# Changing a nanobody against the sulfurtransferase GlpE

The surface in question on GlpE, a bacterial thiosulfate sulfurtransferase, is a largely polar patch made of parts of two helices, nearby loops and a little of one strand. The binder is a 116-residue nanobody.

Target sequence: MAPKHGERFVELCDSVRGQIRECTVADVHAKLEQGQEILLFDVREDHEWEKGHIPQSQHLGKGIIERDIEEKVPDPEAEVYLYCGGGYRSALAAENLQKMGYRNVISMDGGFRGWKEAGYAVET

Starting nanobody: QVQLQESGGGLVQAGGSLRLSCAASGNFDNIPGDGWYRQAPGKEREFVAGINQYGDHYADSVKGRFTISRDNAKNTVYLQMNSLKPEDTAVYYCAALGSRIGDDYWGQGTQVTVSS

The predicted pose of the binder on its target:
């Protein structure tokens, strides 16, 4: 069951979606099935990550991603995928990385919930 | 759908200047960013300059010589190229990265040739 979000939070996230890049869970799944190595970051909290995450993803929580992304992804033109539970937190993170000069950051719409609903593989 | 048309390329002597234009038309709303890329013969296409609502940025090889700008009323992006070097010789492409990763738009390219 998807969590209900407060109206102000939804409004904030909707305000950035026209200005960030997004993809679907199917887009990411297709890349992984093709054996592509992609930069895929889970921006959820530690406890969410520990309960399950997308194979080949790395954990980089929304609270720290701006501080730490340059060490992990020094090339601001690199293609970077972000996901959270449903695509809200990752949209905000994508906007912030764009402010830092990362032009090719993509937020996965549907998030980990959409990934699980599609029946795709999960790792713990 | 978005259509991009580059113009302003040509032949110029080293040390000279050119201004490239990229006019966009079509159903175009809140594109995350626009950019210029280039491809020299036998090389991979490389980033040159980009601009979005938060600012502009440049490849190290062109920093201080090239300036990207945007005219929102004309839906046009410019690349002012100063102090041109033979190494800048390439086909220059403008790009608009769409809000969905399947929706990137590219122009057909314009040739810039810098003679020594």
């Amino acid at each position: 069951m998807a969590p209900k979000h407060g109206e102000r939070f939804v409004e904030l996230c909707d305000s950035v979606r026209g200005q960030i890049r997004e993809c679907t869970v199917a887009d990411v799944h297709a890349k992984l099935e093709q054996g592509q190595e992609i930069l895929l970051f889970d921006v959820r909290e530690d406890h969410e990550w520990e309960k399950g995450h997308i194979p080949q993803s790395q954990h980089l929580g929304k609270g720290i991603i701006e501080r730490d992304i340059e060490e992990k992804v020094p090339d601001p033109e690199a293609e970077v995928y972000l996901y959270c539970g449903g695509g809200y937190r990752s949209a905000l993170a994508a906007e912030n990385l764009q402010k830092m000069g990362y032009r090719n950051v993509i937020s996965m719409d549907g998030g980990f919930r959409g990934w699980k609903e599609a029946g795709y593989a999960v790792e713990t | 759908q978005v259509q991009l048309q580059e113009s302003g390329g040509g032949l110029v002597q080293a040390g000279g200047s050119l201004r490239l234009s990229c006019a966009a038309s079509g159903n175009f709303d809140n594109i995350p960013g626009d950019g210029w890329y280039r491809q020299a013969p036998g090389k991979e296409r490389e980033f040159v300059a980009g601009i979005n609502q938060y600012g502009d940025h440049y490849a190290d090889s062109v920093k201080g010589r090239f300036t990207i700008s945007r005219d929102n009323a004309k839906n046009t992006v410019y690349l002012q190229m100063n102090s041109l070097k033979p190494e800048d010789t390439a086909v220059y492409y403008c790009a608009a990265l769409g809000s969905r990763i399947g929706d990137d738009y590219w122009g057909q390219g314009t040739q810039v040739t810098v003679s020594s």

The patch covers target residues R17 to C23, E77, E95, Q98, K99, G101 to N104, and I106. Numbering is sequential along each chain, with no antibody scheme, and every change is in the binder. All structures and outcomes here are computed predictions, untested by experiment.

The starting nanobody, initially the best design so far, has no reliably predicted position on the target, so its residues have no assignable contacts.

## D to T at position 34, H to T at position 57

Q: D34 in CDR1 and H57 in CDR2 both become threonine. What is the consequence for target engagement?

A: Engagement is predicted to weaken, and both changes are dropped. The mutant's placement is also uncertain, so no contact explains this.

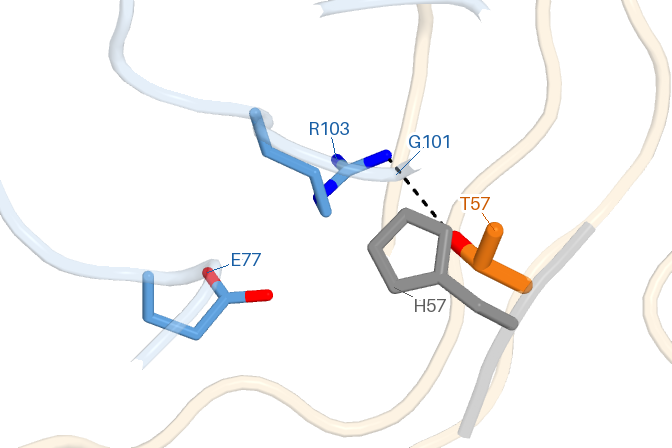
H to T at position 57, with the old side chain gray, the new one orange, and target E77, G101 and R103 blue. Here and below, any dashes link polar atoms that lie close in one sampled model; a bond that most other predictions lack is treated as absent in the text.

## D to T at position 104

Q: Does replacing acidic D104 in CDR3 with neutral threonine improve complementarity?

A: No, predicted binding worsens, and D104 stays. The charge may matter, though no dependable structure shows how.

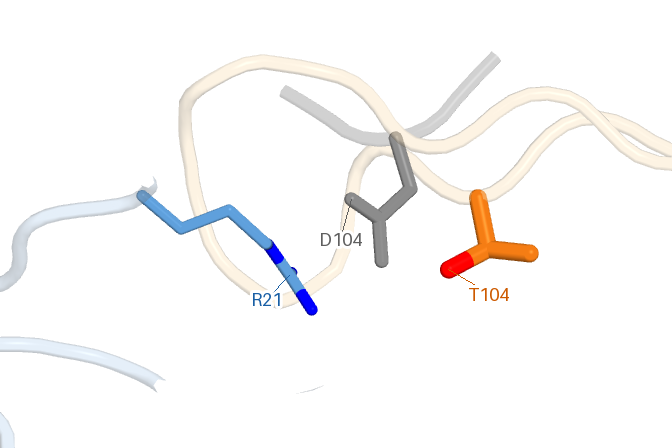
D to T at position 104, beside target R21.

## Q to N at position 53

Q: Does shortening Q53 in CDR2 to asparagine do anything to binding at all?

A: Not really, it is predicted to be neutral, and Q53 stays. The amide is preserved and the placement remains unresolved.

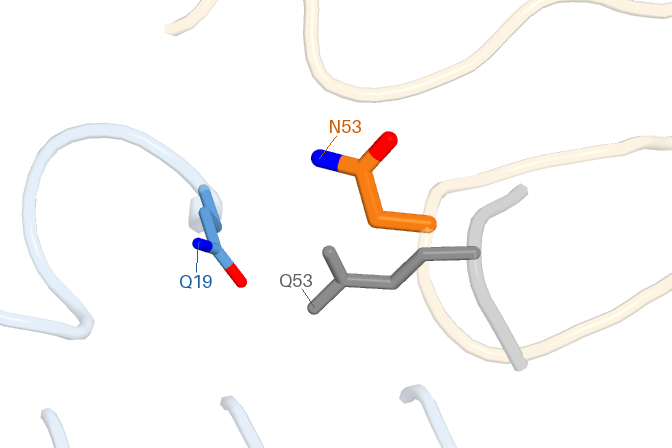
Q to N at position 53, beside target Q19.

## P to H at position 32, G to Y at position 98, I to W at position 101

Q: What happens to binding when one aromatic side chain enters CDR1 and two enter CDR3?

A: It is expected to go down, so none is kept. Without a trustworthy complex, the cause is unclear.

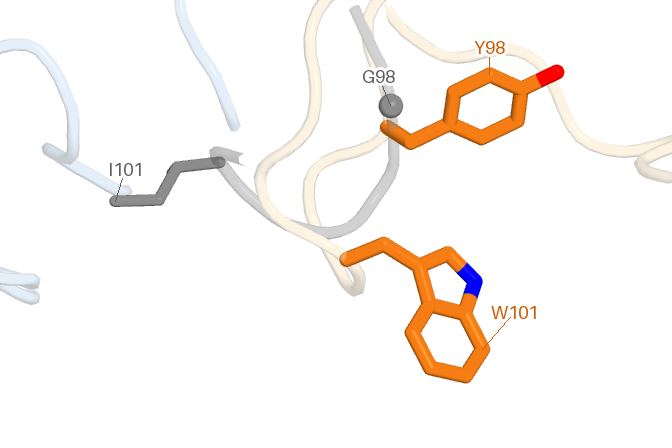
I to W at position 101 and G to Y at position 98, designs superimposed, with no target residue near enough to draw.

## I to T at position 31, L to F at position 97, I to V at position 101

Q: CDR1 gains a hydroxyl, while one hydrophobic CDR3 residue grows and another shrinks. What follows for engagement?

A: Modelled engagement is weaker, and the changes are discarded. The mutant finds no definite site, and no single change can be blamed.

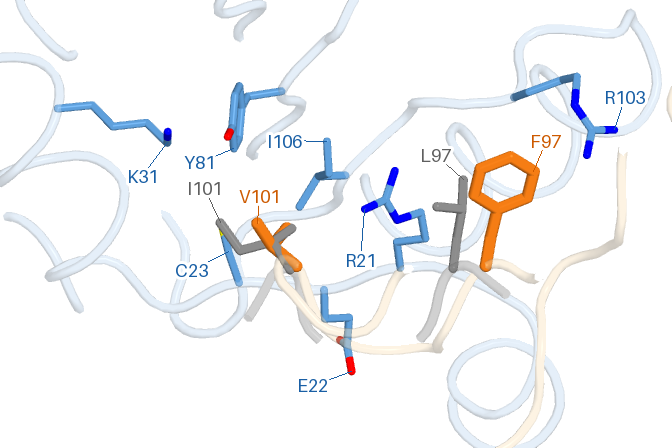
I to V at position 101 and L to F at position 97, near target R21, C23, R103 and I106.

## R to W at position 100

Q: Does trading the positive charge of R100 in CDR3 for a large aromatic ring improve the fit?

A: No, computed binding worsens, and R100 stays. There are no reliable contacts to interpret.

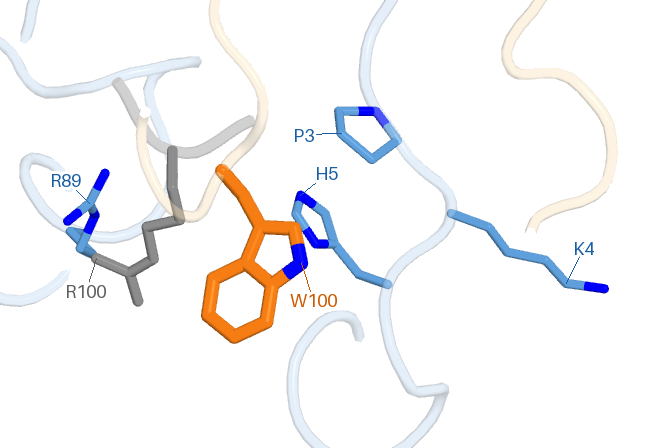
R to W at position 100, designs superimposed, near target P3, K4, H5 and R89.

## I to V at position 51

Q: Does trimming one carbon from I51 in CDR2 affect binding at all?

A: Not really: predicted binding is about the same, and I51 remains. This conservative change leaves the docking undecided.

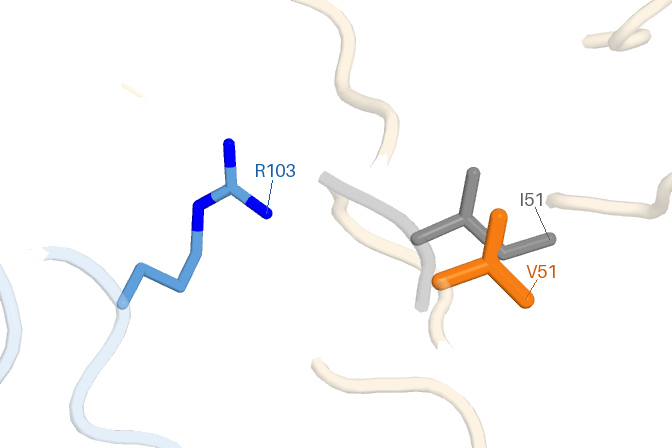
I to V at position 51, with target R103.

## G to S at position 33, Y to L at position 54, D to T at position 104

Q: What happens to binding when CDR1 gains a hydroxyl, CDR2 loses a ring and CDR3 loses a charge?

A: Predicted binding falls, still without a clear placement, and all three are dropped. T104 is unfavorable alone, so it may contribute here.

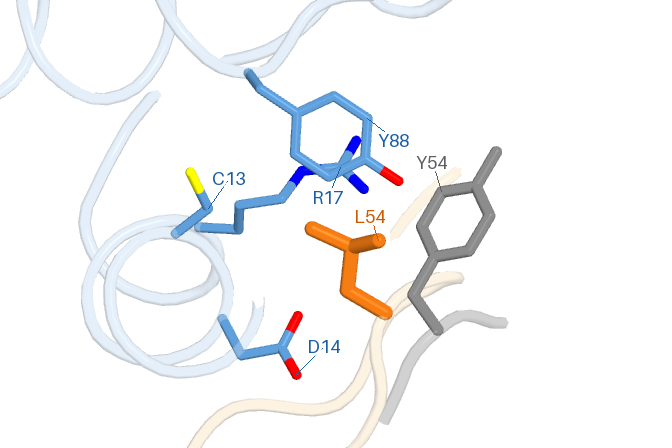
Y to L at position 54, designs superimposed, near target C13, D14, R17 and Y88.

## I to Y at position 101

Q: I101 in CDR3 becomes a bulkier tyrosine. What is the consequence for engagement?

A: Weaker engagement is predicted, so I101 stays. A ring may be too large here, although no firm structure supports that inference.

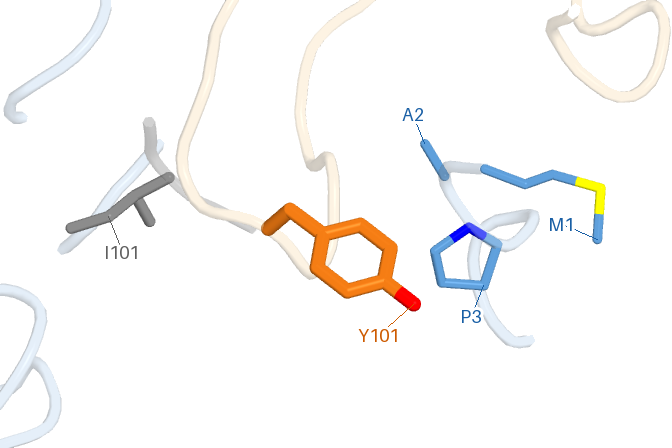
I to Y at position 101, designs superimposed, near target M1, A2 and P3.

## S to E at position 99

Q: Does an acidic side chain in place of S99 in CDR3 improve complementarity?

A: No, modelled binding worsens, and the change is dropped. The complex is too uncertain to say why.

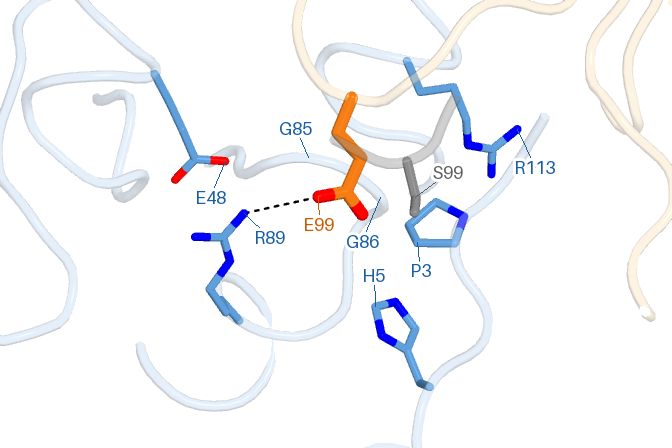
S to E at position 99, designs superimposed, near target H5, E48, R89 and R113.

## D to W at position 34, R to H at position 100

Q: Does replacing two charged residues, in CDR1 and CDR3, with rings do anything to binding?

A: Yes, it is predicted to weaken it, with no credible contacts to give a reason. The starting nanobody remains the best design so far.

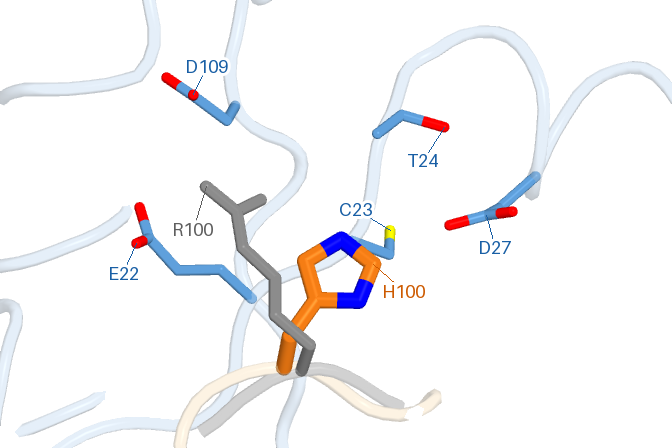
R to H at position 100, near target E22, T24, D27 and D109.

## G to D at position 33, L to R at position 97

Q: What happens to binding when CDR1 gains a negative charge and CDR3 a positive one?

A: Predicted binding goes up greatly, and this mutant becomes the best design so far. It now docks in a well-defined way. Binder D33 forms a salt bridge with target R103. Binder R97 forms one with target E77, lies against R21 and N104, and hydrogen-bonds to the R103 backbone.

Charge pairing plausibly anchors the complex, despite R97 sitting near the target's positive R21 and R103. Neither change is tested alone, so neither takes the credit.

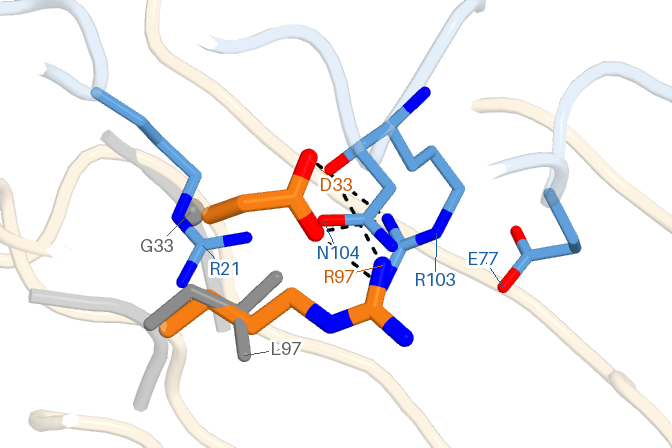
L to R at position 97 and G to D at position 33, with target R21, E77, R103 and N104.

## D to Y at position 104

Q: D104 in CDR3 now forms a salt bridge with target R21. What does tyrosine here mean for engagement?

A: Far weaker engagement is predicted, and D104 stays. The mutant loses its defined placement, probably because a bulky neutral ring cannot replace the charge pair.

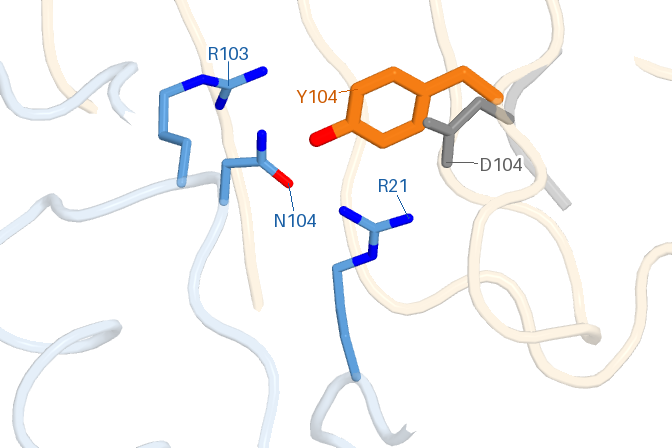
D to Y at position 104, designs superimposed, with target R21, R103 and N104.

## I to A at position 101

Q: I101 in CDR3 touches target C23, D27 and I106, and its backbone hydrogen-bonds to that of E22. Does alanine improve complementarity?

A: Yes, predicted binding improves, and A101 is carried forward. It retains the backbone bond and the I106 contact, while binder I31 gains contact with target Q19, I20 and R21. A smaller side chain may let the loops settle more comfortably.

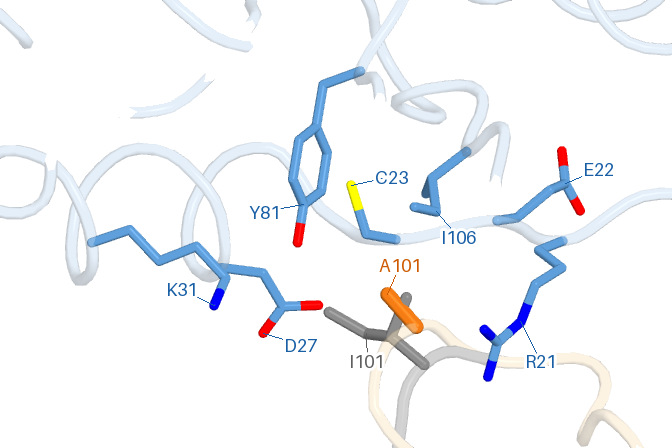
I to A at position 101, with target E22, C23, D27 and I106.

## D to E at position 104

Q: Binder D104 pairs with target R21. Does lengthening it to glutamate do anything to binding?

A: Yes, it weakens computed binding, so D104 stays. E104 only grazes R21, and the salt bridge is gone. Since the charge is unchanged, reach and geometry seem to matter too.

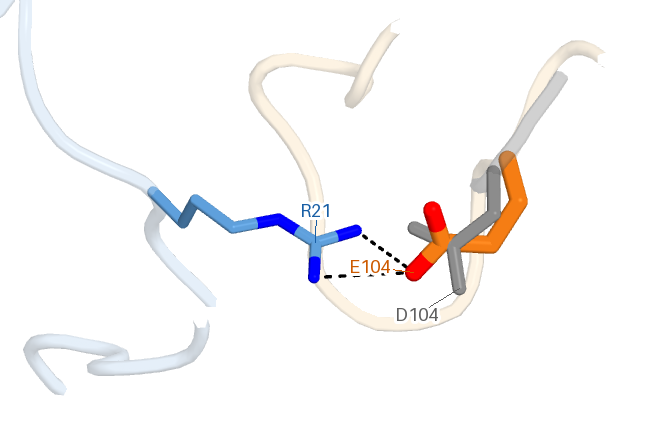
D to E at position 104, beside target R21.

## G to K at position 35, G to I at position 50, A to F at position 101

Q: G35 in CDR1 and G50 in CDR2 just brush target R103, while A101 meets target I106 and the E22 backbone. What happens to binding when all three grow?

A: It is predicted to fall sharply, and none is kept. The nanobody no longer has a clear position. Crowding is plausible, as is repulsion between K35 and target R103, but the effects cannot be separated.

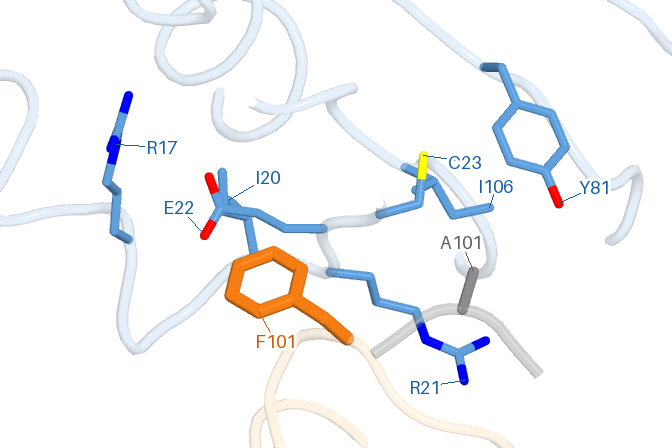
A to F at position 101, designs superimposed, with target E22, C23, Y81 and I106.

## S to L at position 99

Q: S99 in CDR3 shares a backbone hydrogen bond with target E22. What is the consequence of leucine for engagement?

A: Stronger engagement is predicted, and L99 joins the best design so far. It keeps that bond and rests against target G18 and Q19. Binder N30 gains a hydrogen bond to the G18 backbone, while I31 loses its contacts with Q19 to R21. Leucine probably helps by covering helix surface that serine cannot reach.

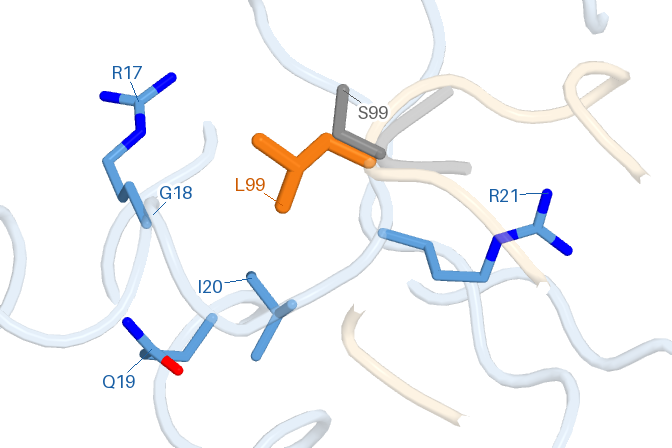
S to L at position 99, with target R17 to R21.

## P to V at position 32, G to V at position 55, H to T at position 57

Q: P32 in CDR1 lies against target Q19 and R21. In CDR2, G55 has no consistent partner and H57 leans on target G101. Do these changes improve the fit?

A: Yes, modelled binding improves, and all three are kept. V32 retains proline's contacts. V55 skims target Q98, K99 and G101, and T57 skims G101 and R103. The backbone of binder D103 gains a hydrogen bond to R21, while target E77 loses its packing with binder Y37 and its salt bridge with R97. These mixed shifts do not clearly explain the gain.

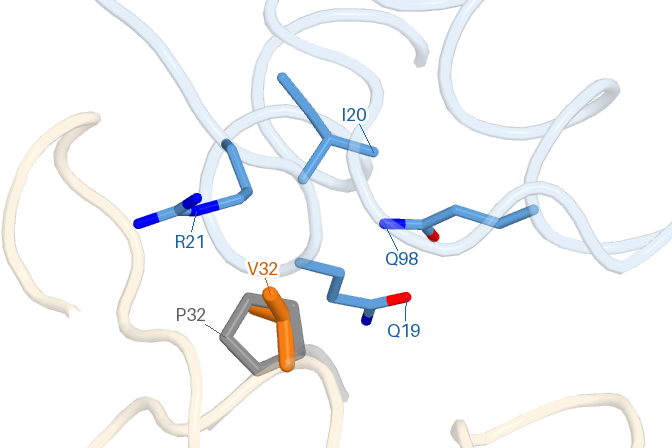
P to V at position 32, with target Q19, I20, R21 and Q98.

## The resulting design

The best design overall carries V32, D33, V55, T57, R97, L99 and A101. It has a confidently modelled interface and is predicted to bind far better than the start.

Final sequence: QVQLQESGGGLVQAGGSLRLSCAASGNFDNIVDDGWYRQAPGKEREFVAGINQYVDTYADSVKGRFTISRDNAKNTVYLQMNSLKPEDTAVYYCAARGLRAGDDYWGQGTQVTVSS

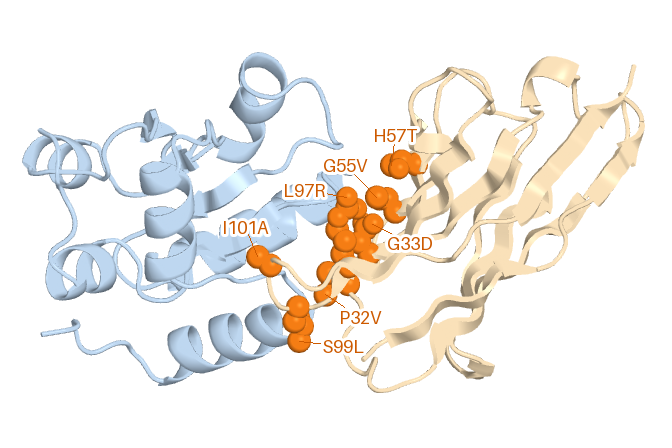
The whole final complex, with the target pale blue, the binder pale orange and side chains that differ from the start as orange spheres.

## What GlpE wants from a binder

The predictions favor acidic partners for two target arginines: binder D33 for R103 and D104 for R21. Aspartate at 104 outperforms threonine, tyrosine and even glutamate. D33 is supported only together with R97, which lies against target R21 and N104 and whose salt bridge to E77 appears dispensable.

They also favor a CDR3 that pairs its backbone with target E22, using leucine at 99 to cover G18 and Q19 and a small alanine at 101 against C23 and I106. Around this core, binder V32 and Q53 meet target Q19, N52 and Y54 engage the helix bearing Q98, and framework Y37 and F47 contact E77 and R103.

The predictions disfavor aromatic bulk at 101 and, at least in the starting nanobody, glutamate at 99 or tryptophan at 100. Large side chains at 35 and 50 are also suspect, though tested only in combination.